# A nanobody against ribosome-binding factor A

The nanobody covered a patch of bacterial ribosome-binding factor A where strands and a loop lie between helices, presenting exposed phenylalanines among polar and charged side chains. All structures and binding changes described here came from computation, with nothing measured at the bench.

Target sequence: MRFKRSEKVGDLIREEVSQILIRELKDPRIGFITITRVAVSDDLRAAKIYYSVFGGEREKEESFKGLESAKGYIKRELGRRVRLKYMPDITFVFDDSLEYSSHIEELLRGIKEKDGDG

Starting nanobody: QVQLVESGGGLVQAGGTLKLSCAASGSVSSIYLGAWYRQAPGKQRELVASININDRANYADSVKGRFTISKDNAENTLYLRMNSLKPEDTAVYYCKARVLLGGGYYDYWGQGTQVTVSS

This is the structural model for those sequences.
Amino acid sequence: MRFKRSEKVGDLIREEVSQILIRELKDPRIGFITITRVAVSDDLRAAKIYYSVFGGEREKEESFKGLESAKGYIKRELGRRVRLKYMPDITFVFDDSLEYSSHIEELLRGIKEKDGDG
Amino acid sequence: QVQLVESGGGLVQAGGTLKLSCAASGSVSSIYLGAWYRQAPGKQRELVASININDRANYADSVKGRFTISKDNAENTLYLRMNSLKPEDTAVYYCKARVLLGGGYYDYWGQGTQVTVSS
């Protein structure tokens, strides 16, 4: 086996949840969410769905509420799109890796400006 | 290796129009999410407009009805069309984009372009 089943399922869930968020949900609280990765347990019973938010603290808080409110719908739609014996328990986990990288780049620009000839 | 380069700023009289552009360079597959921010002297940077993958846009109340954000994924460029400009719109405008690059997502900031609205 060159790939674990859990990794293949994780990639499929990432794609399908992303499509559900973009095409099916009309909640304005979730329009700026990106699904960054999905970690599925080896027994395929649990899935951590990592997400990033484009925006500020208000957008982060509203996005979390929107995802939790839509969790039942997302599980149901995912079940129709992904043929698994059991639908895994889903947990949404905030992923700040994109924000951290952007912040570091901004700080480096600020440092160069203060030095004058960097 | 991606750079966002703003252009289209300048000096304009109140009531005028400007169109800002923000071009993404490098091996960008697409602009996934986009936004324009502005920072006036002595103030904190504020979100002006944002646009998602489905071209749905959000606007700050102060610019709603006057400003339009758009994107062109064939050219990997964000736009901000600013109509009915007011002296209060004077600021450095920055673009921010979440881009798709080689299968991953990355956030970048532009360096800014000055917009000055004279009364």

Numbering runs sequentially along each chain, without an antibody scheme, and residues belong to the nanobody unless marked as the target's. Initially, CDR1 and CDR2 lay over target Phe32, CDR1 and CDR3 met target Phe54, and the framework reached target Ser102 and Glu106. Each design was built on, and compared with, the best so far, called the parent sequence.

## Around the target's phenylalanines

The first design combined Ser50→Ile in CDR2 with Arg98→Met in CDR3. Ser50 had rested against target Phe32, while Arg98 hydrogen-bonded to target Thr34 and Ser52 and lay against target Phe54 and Leu98. The pair was predicted to diminish binding greatly, and no reliable complex emerged. Methionine cannot reproduce arginine's hydrogen bonds and isoleucine may crowd the serine's site, so either could have been responsible.

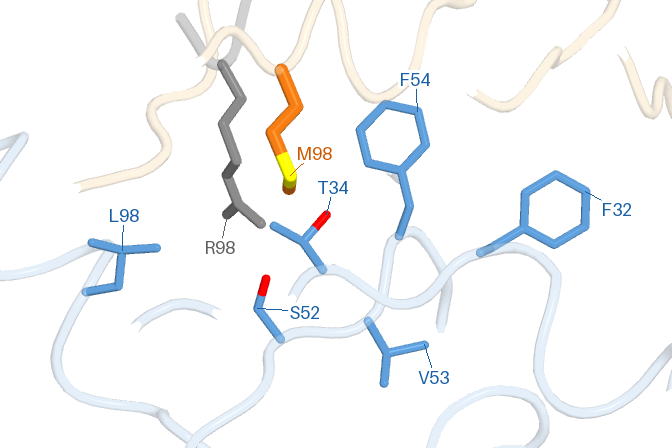
Arg98→Met near target Thr34, Ser52 and Phe54, with the old side chain gray, the new one orange and target residues blue. Here and below, any dashes link polar atoms that lie close in one sampled model; the text follows the consensus of the predictions, so the two can differ.

Leu33→Pro changed a CDR1 residue that touched target Phe32 and Phe54. This design ranked higher and became the parent sequence. Proline kept both contacts, and Arg56 in CDR2 now lay against target Pro28 and Phe32 and formed a salt bridge with target Glu62. The compact, rigid ring may have let the neighboring loop settle closer to the target.

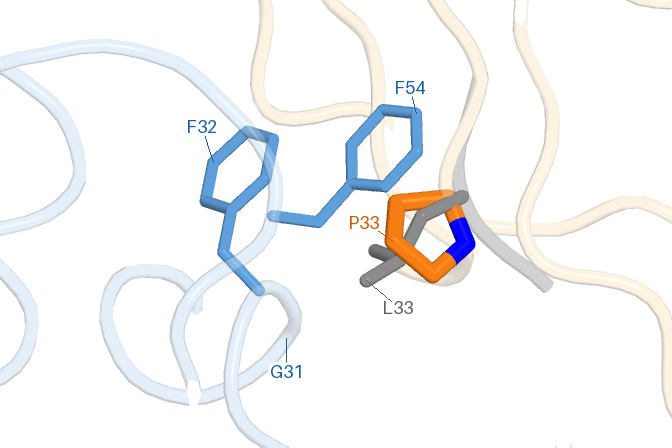
Leu33→Pro beside target Phe32 and Phe54, with the old binder laid onto the new pose.

Ser50→Phe and Asn52→His put rings into CDR2. Both original residues touched target Phe32; Ser50 also hydrogen-bonded to target Glu59, and Asn52 to the backbone of target Pro28. The modelled interaction got much weaker, and the nanobody could not be placed with confidence. The rings probably needed more room than these short polar side chains had occupied.

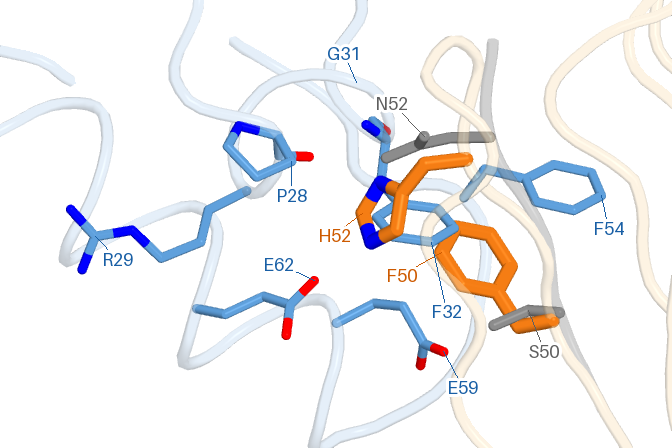
Ser50→Phe and Asn52→His laid onto the earlier pose, near target Pro28, Phe32 and Glu59.

Next came Ala35→Gln, at a CDR1 contact with target Phe54, and Ser50→Leu, beside target Phe32 and Glu59. Together they were expected to reduce affinity sharply. There was no dependable structure to inspect, but both add bulk next to the phenylalanines, and leucine has no hydroxyl to offer the glutamate.

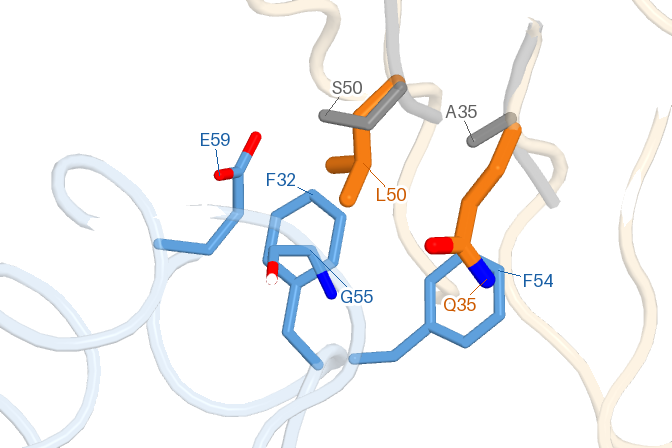
Ala35→Gln and Ser50→Leu laid onto the earlier pose, near target Phe32, Phe54 and Glu59.

## The base of CDR3 and its neighbors

Tyr108→Phe removed a hydroxyl from a CDR3 residue with no persistent target contact. Predicted binding was essentially unchanged, and the parent sequence was kept. Phenylalanine made no lasting contact either, suggesting that the hydroxyl mattered little.

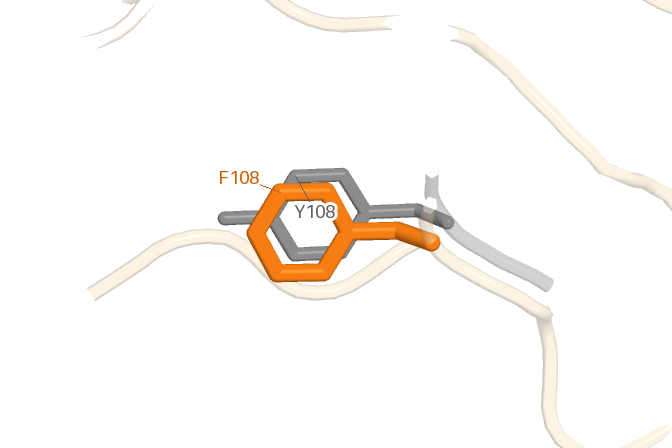
Tyr108→Phe, with no target residue near enough to draw.

The same Tyr108→Phe was then combined with Gly34→Met and Asp55→Gly. Gly34 in CDR1 only grazed target Phe54, and Asp55 in CDR2 had no regular partner on the target. The design ranked far lower, with no credible binding geometry. Since Phe108 alone had been neutral, suspicion fell on the bulk of Met34 or a loosening of CDR2 by Gly55.

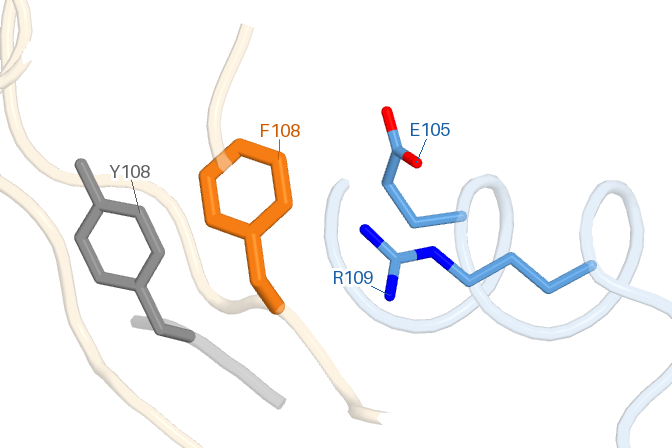
Tyr108→Phe with target Glu105 and Arg109.

Lys96→Ile replaced a CDR3 side chain that lay against target Phe54. This mutation alone was predicted to diminish binding severely, leaving the nanobody's position uncertain. Hydrophobicity was apparently not enough: lysine's flexible chain can run along a ring and end in a polar group, which the shorter, branched isoleucine cannot do.

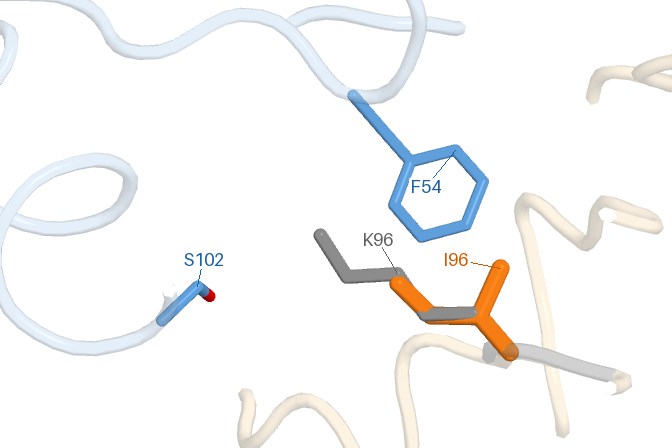
Lys96→Ile laid onto the earlier pose, beside target Phe54 and Ser102.

## CDR2 and the surface around target Pro28

Pro33→Ile, Asn54→Arg and Leu101→Glu altered all three CDRs. Pro33 had touched target Phe32 and Phe54, Asn54 rested on target Pro28, and Leu101 had no stable contact. The modelled interaction got weaker. Ile33 kept the phenylalanines, Arg54 hydrogen-bonded to the backbone of target Leu25, and Glu101 stayed unengaged. The nanobody shifted, however, gaining contacts with target Ile22 and Gly31 while losing the Ser50 bond to target Glu59 and the Arg56 packing against target Pro28 and Phe32. Those losses plausibly outweighed the gains.

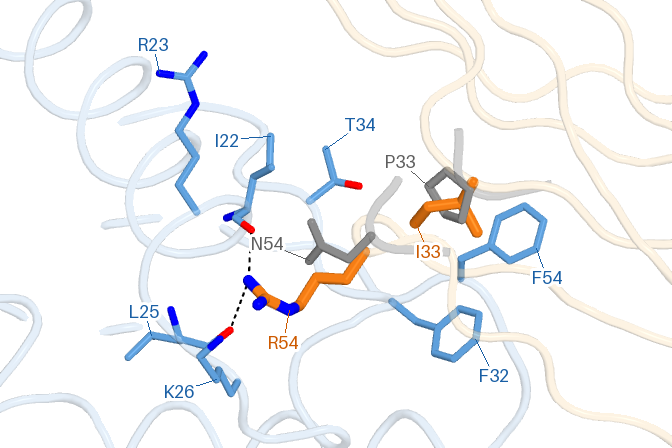
Asn54→Arg and Pro33→Ile near target Leu25, Phe32 and Phe54, with the old binder laid onto the new pose.

Another design carried Pro33→Leu, Ser50→Thr and Arg56→Lys. All three original residues touched target Phe32, with Ser50 bonded to target Glu59 and Arg56 paired with target Glu62. It ranked lower. In a shifted pose, Leu33 and Thr50 retained the aromatic contacts, but Thr50 lacked the glutamate bond and Lys56 turned to the backbone of target Leu25. Asn58 also lost hold of target Arg58 and Glu59, so a disrupted polar network was the likely cost.

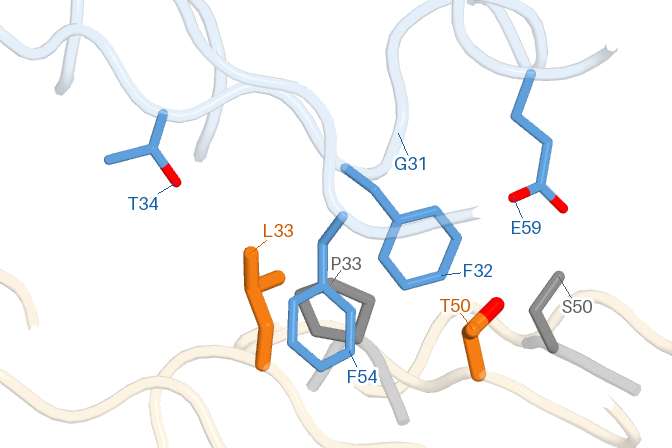
Pro33→Leu and Ser50→Thr with target Phe32, Phe54 and Glu59.

Arg56→Asp reversed the charge facing target Glu62, and the accompanying Arg98→Lys changed the partner of target Thr34 and Ser52. The combination was expected to reduce affinity greatly and gave no trustworthy complex. Aspartate would probably repel the glutamate, while lysine keeps arginine's charge but lacks its flat array of hydrogen-bond donors.

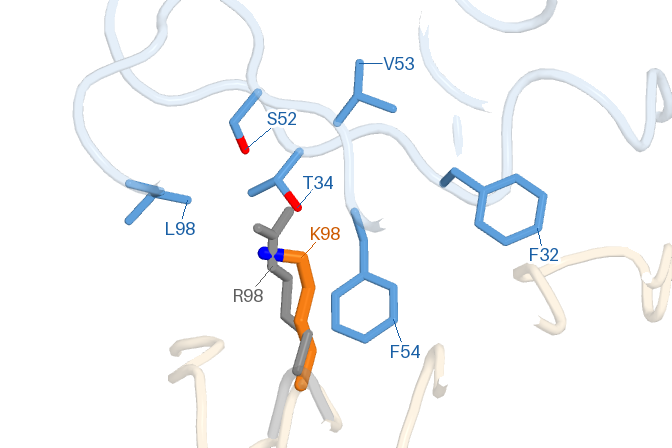
Arg98→Lys laid onto the earlier pose, near target Thr34, Ser52 and Phe54.

Asn54→Lys, Ala57→Thr and Tyr108→Phe followed. Of the old residues, only Asn54 had a steady contact, with target Pro28. The set was predicted to boost binding, and all three mutations entered the parent sequence. Lys54 lay along target Pro28, Ile30 and Gly31 and hydrogen-bonded to the backbone of target Leu21, Ile22 and Leu25. Thr57 found no partner, and Phe108 merely brushed target Glu105. An amino group suits the free carbonyls at a helix end, making lysine a plausible explanation, although it was never tested alone.

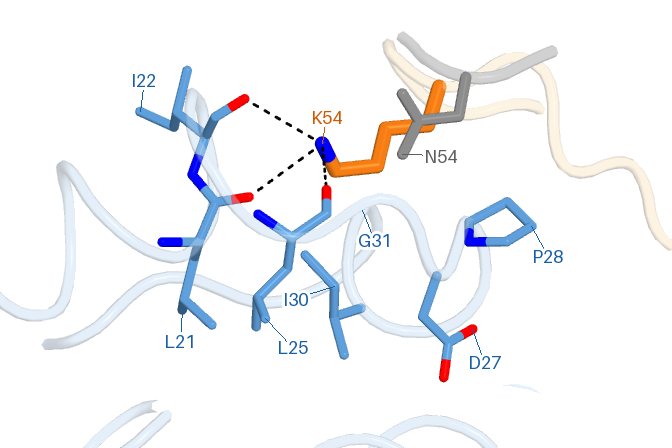
Asn54→Lys among target Leu21, Ile22, Leu25 and Pro28.

## Across the target's strands and flanking helices

Arg98→Leu was paired with Asp107→Asn. Arg98 still bonded to target Thr34 and Ser52, whereas Asp107 lightly touched target Phe54 and the helix around target Ser102. The design ranked far lower and had no well-defined pose. As with methionine and lysine at position 98, loss of the guanidinium group was a reasonable suspect, but the second mutation could have contributed.

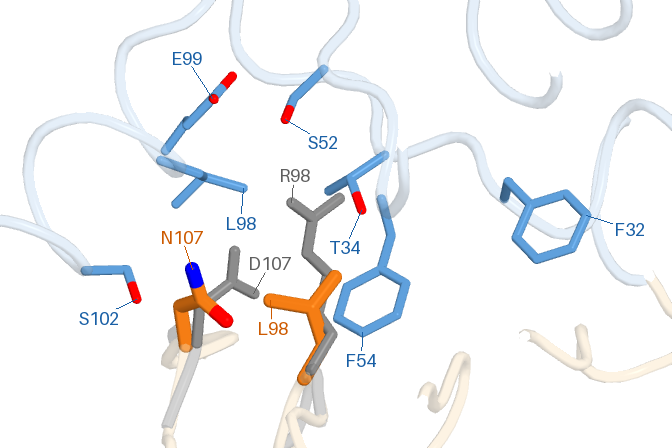
Arg98→Leu and Asp107→Asn laid onto the earlier pose, near target Thr34, Ser52 and Ser102.

Lys54→Trp and Asn58→Lys changed CDR2 residues that bonded, respectively, to the target backbone around Ile22 and to target Glu59 and Glu62. The modelled interaction became far weaker, with no convincing placement. Tryptophan probably could not satisfy the cluster of carbonyls, and Lys58 would have brought positive charge near target Arg58.

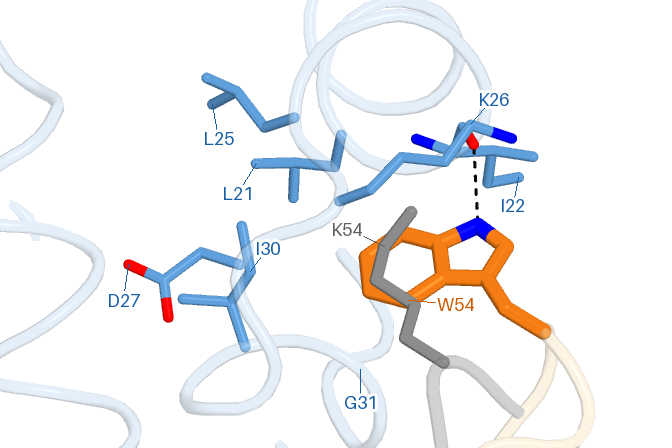
Lys54→Trp with target Leu21, Ile22 and Leu25.

Ile51→Phe enlarged a CDR2 residue that only skimmed target Phe32. It was expected to reduce affinity steeply, and the complex became uncertain. So slight a contact did not explain the result; perhaps the ring disturbed the nanobody's own packing beneath CDR2.

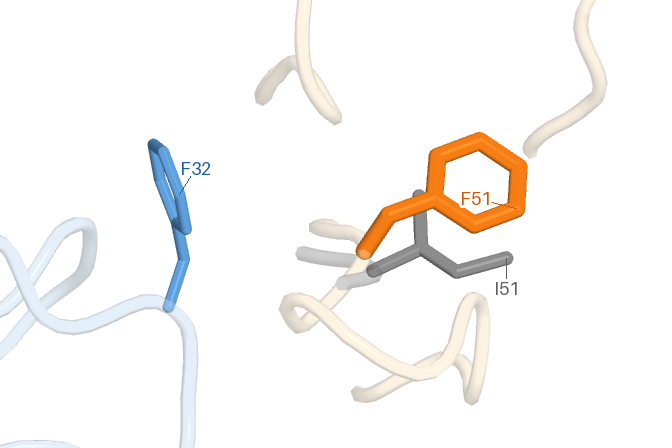
Ile51→Phe beside target Phe32.

Arg56→Leu, Lys96→Phe and Arg98→Ile exchanged basic side chains for hydrophobic ones. Besides touching the phenylalanines, Arg56 had paired with target Glu62, Lys96 with target Asp117, and Arg98 had bonded to target Thr34 and Ser52. These mutations were predicted to diminish binding drastically. No reliable pose remained, consistent with a need for polar tips as well as packing.

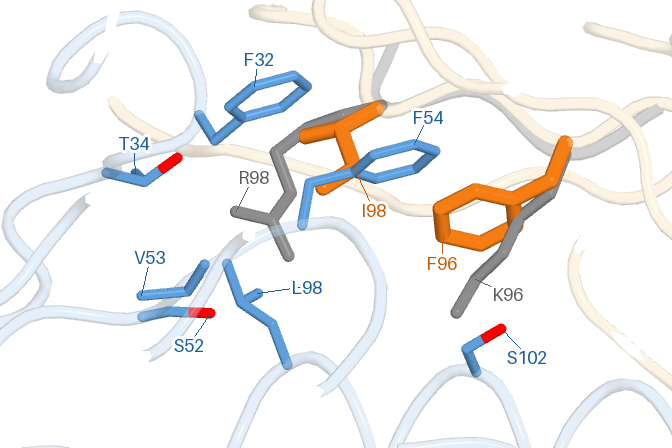
Arg98→Ile and Lys96→Phe laid onto the earlier pose, near target Thr34, Ser52 and Phe54.

Asn52→Tyr came with Ala97→Ile and Asp107→Glu. Asn52 had bonded to the backbone of target Pro28 and nestled against target Gly31 and Phe32; the other two made glancing contacts, including with target Phe54. This design ranked much lower and could not be positioned reliably. Every replacement was larger, so crowding was plausible, though its location was unclear.

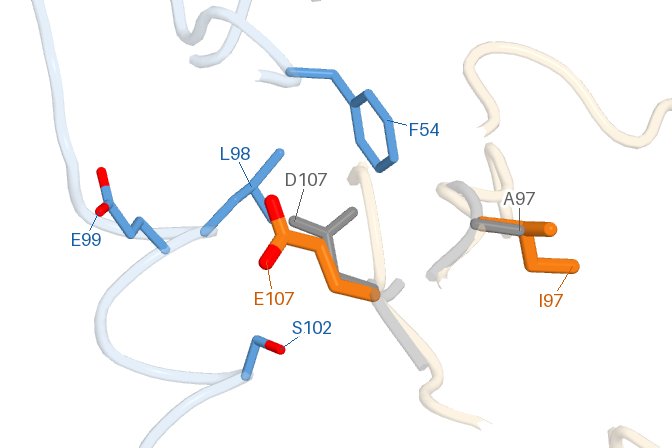
Asp107→Glu and Ala97→Ile laid onto the earlier pose, near target Phe54, Leu98 and Ser102.

Gly34→Ser and Phe108→Tyr each added a hydroxyl, at positions that just brushed target Phe54 and Glu105, respectively. The modelled interaction got stronger, and both mutations were kept. The contacts remained marginal and offered no explanation. The earlier neutrality of the swap at position 108 hinted that serine, far smaller than the methionine tried before, might support CDR1, but no design isolated it.

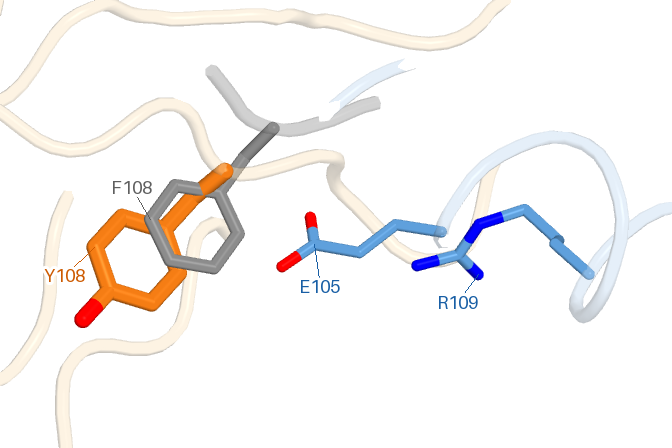
Phe108→Tyr with target Glu105 and Arg109.

## The whole interface

That design was the best overall and ranked far higher than the starting nanobody. It carried Leu33→Pro, Gly34→Ser, Asn54→Lys and Ala57→Thr, with position 108 back to tyrosine.

Final nanobody: QVQLVESGGGLVQAGGTLKLSCAASGSVSSIYPSAWYRQAPGKQRELVASINIKDRTNYADSVKGRFTISKDNAENTLYLRMNSLKPEDTAVYYCKARVLLGGGYYDYWGQGTQVTVSS

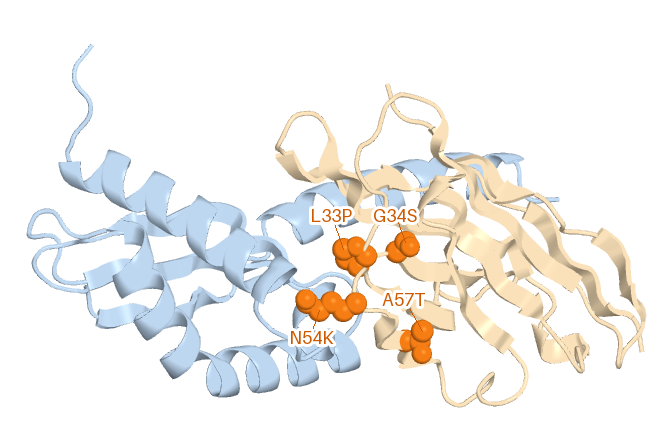
The final complex, with the target pale blue, the nanobody pale orange and side chains that differ from the start as orange spheres.

The predictions favored covering target Phe32 and Phe54 with compact residues: proline at 33, alanine at 35, and the small polar Ser50 and Asn52, which also bonded to target Glu59 and the backbone of target Pro28.

Around this center, they favored long basic side chains that both pack and make polar contacts. Lys54 reached the target backbone at Leu21, Ile22 and Leu25, Arg56 paired with target Glu62, Lys96 lay on target Phe54 and bonded to target Ser102, and Arg98 held target Thr34 and Ser52. Asn58 added hydrogen bonds to target Glu59 and Glu62. Framework Arg45 and Trp109, never varied, engaged the helix bearing target Glu106.

The predictions argued against adding bulk beside the phenylalanines, replacing the basic residues with hydrophobic ones, or placing an acid opposite target Glu62. Most of that evidence came from combined mutations, so the firmest preferences were the ones tested alone: proline over leucine at 33, isoleucine over phenylalanine at 51, and lysine over isoleucine at 96.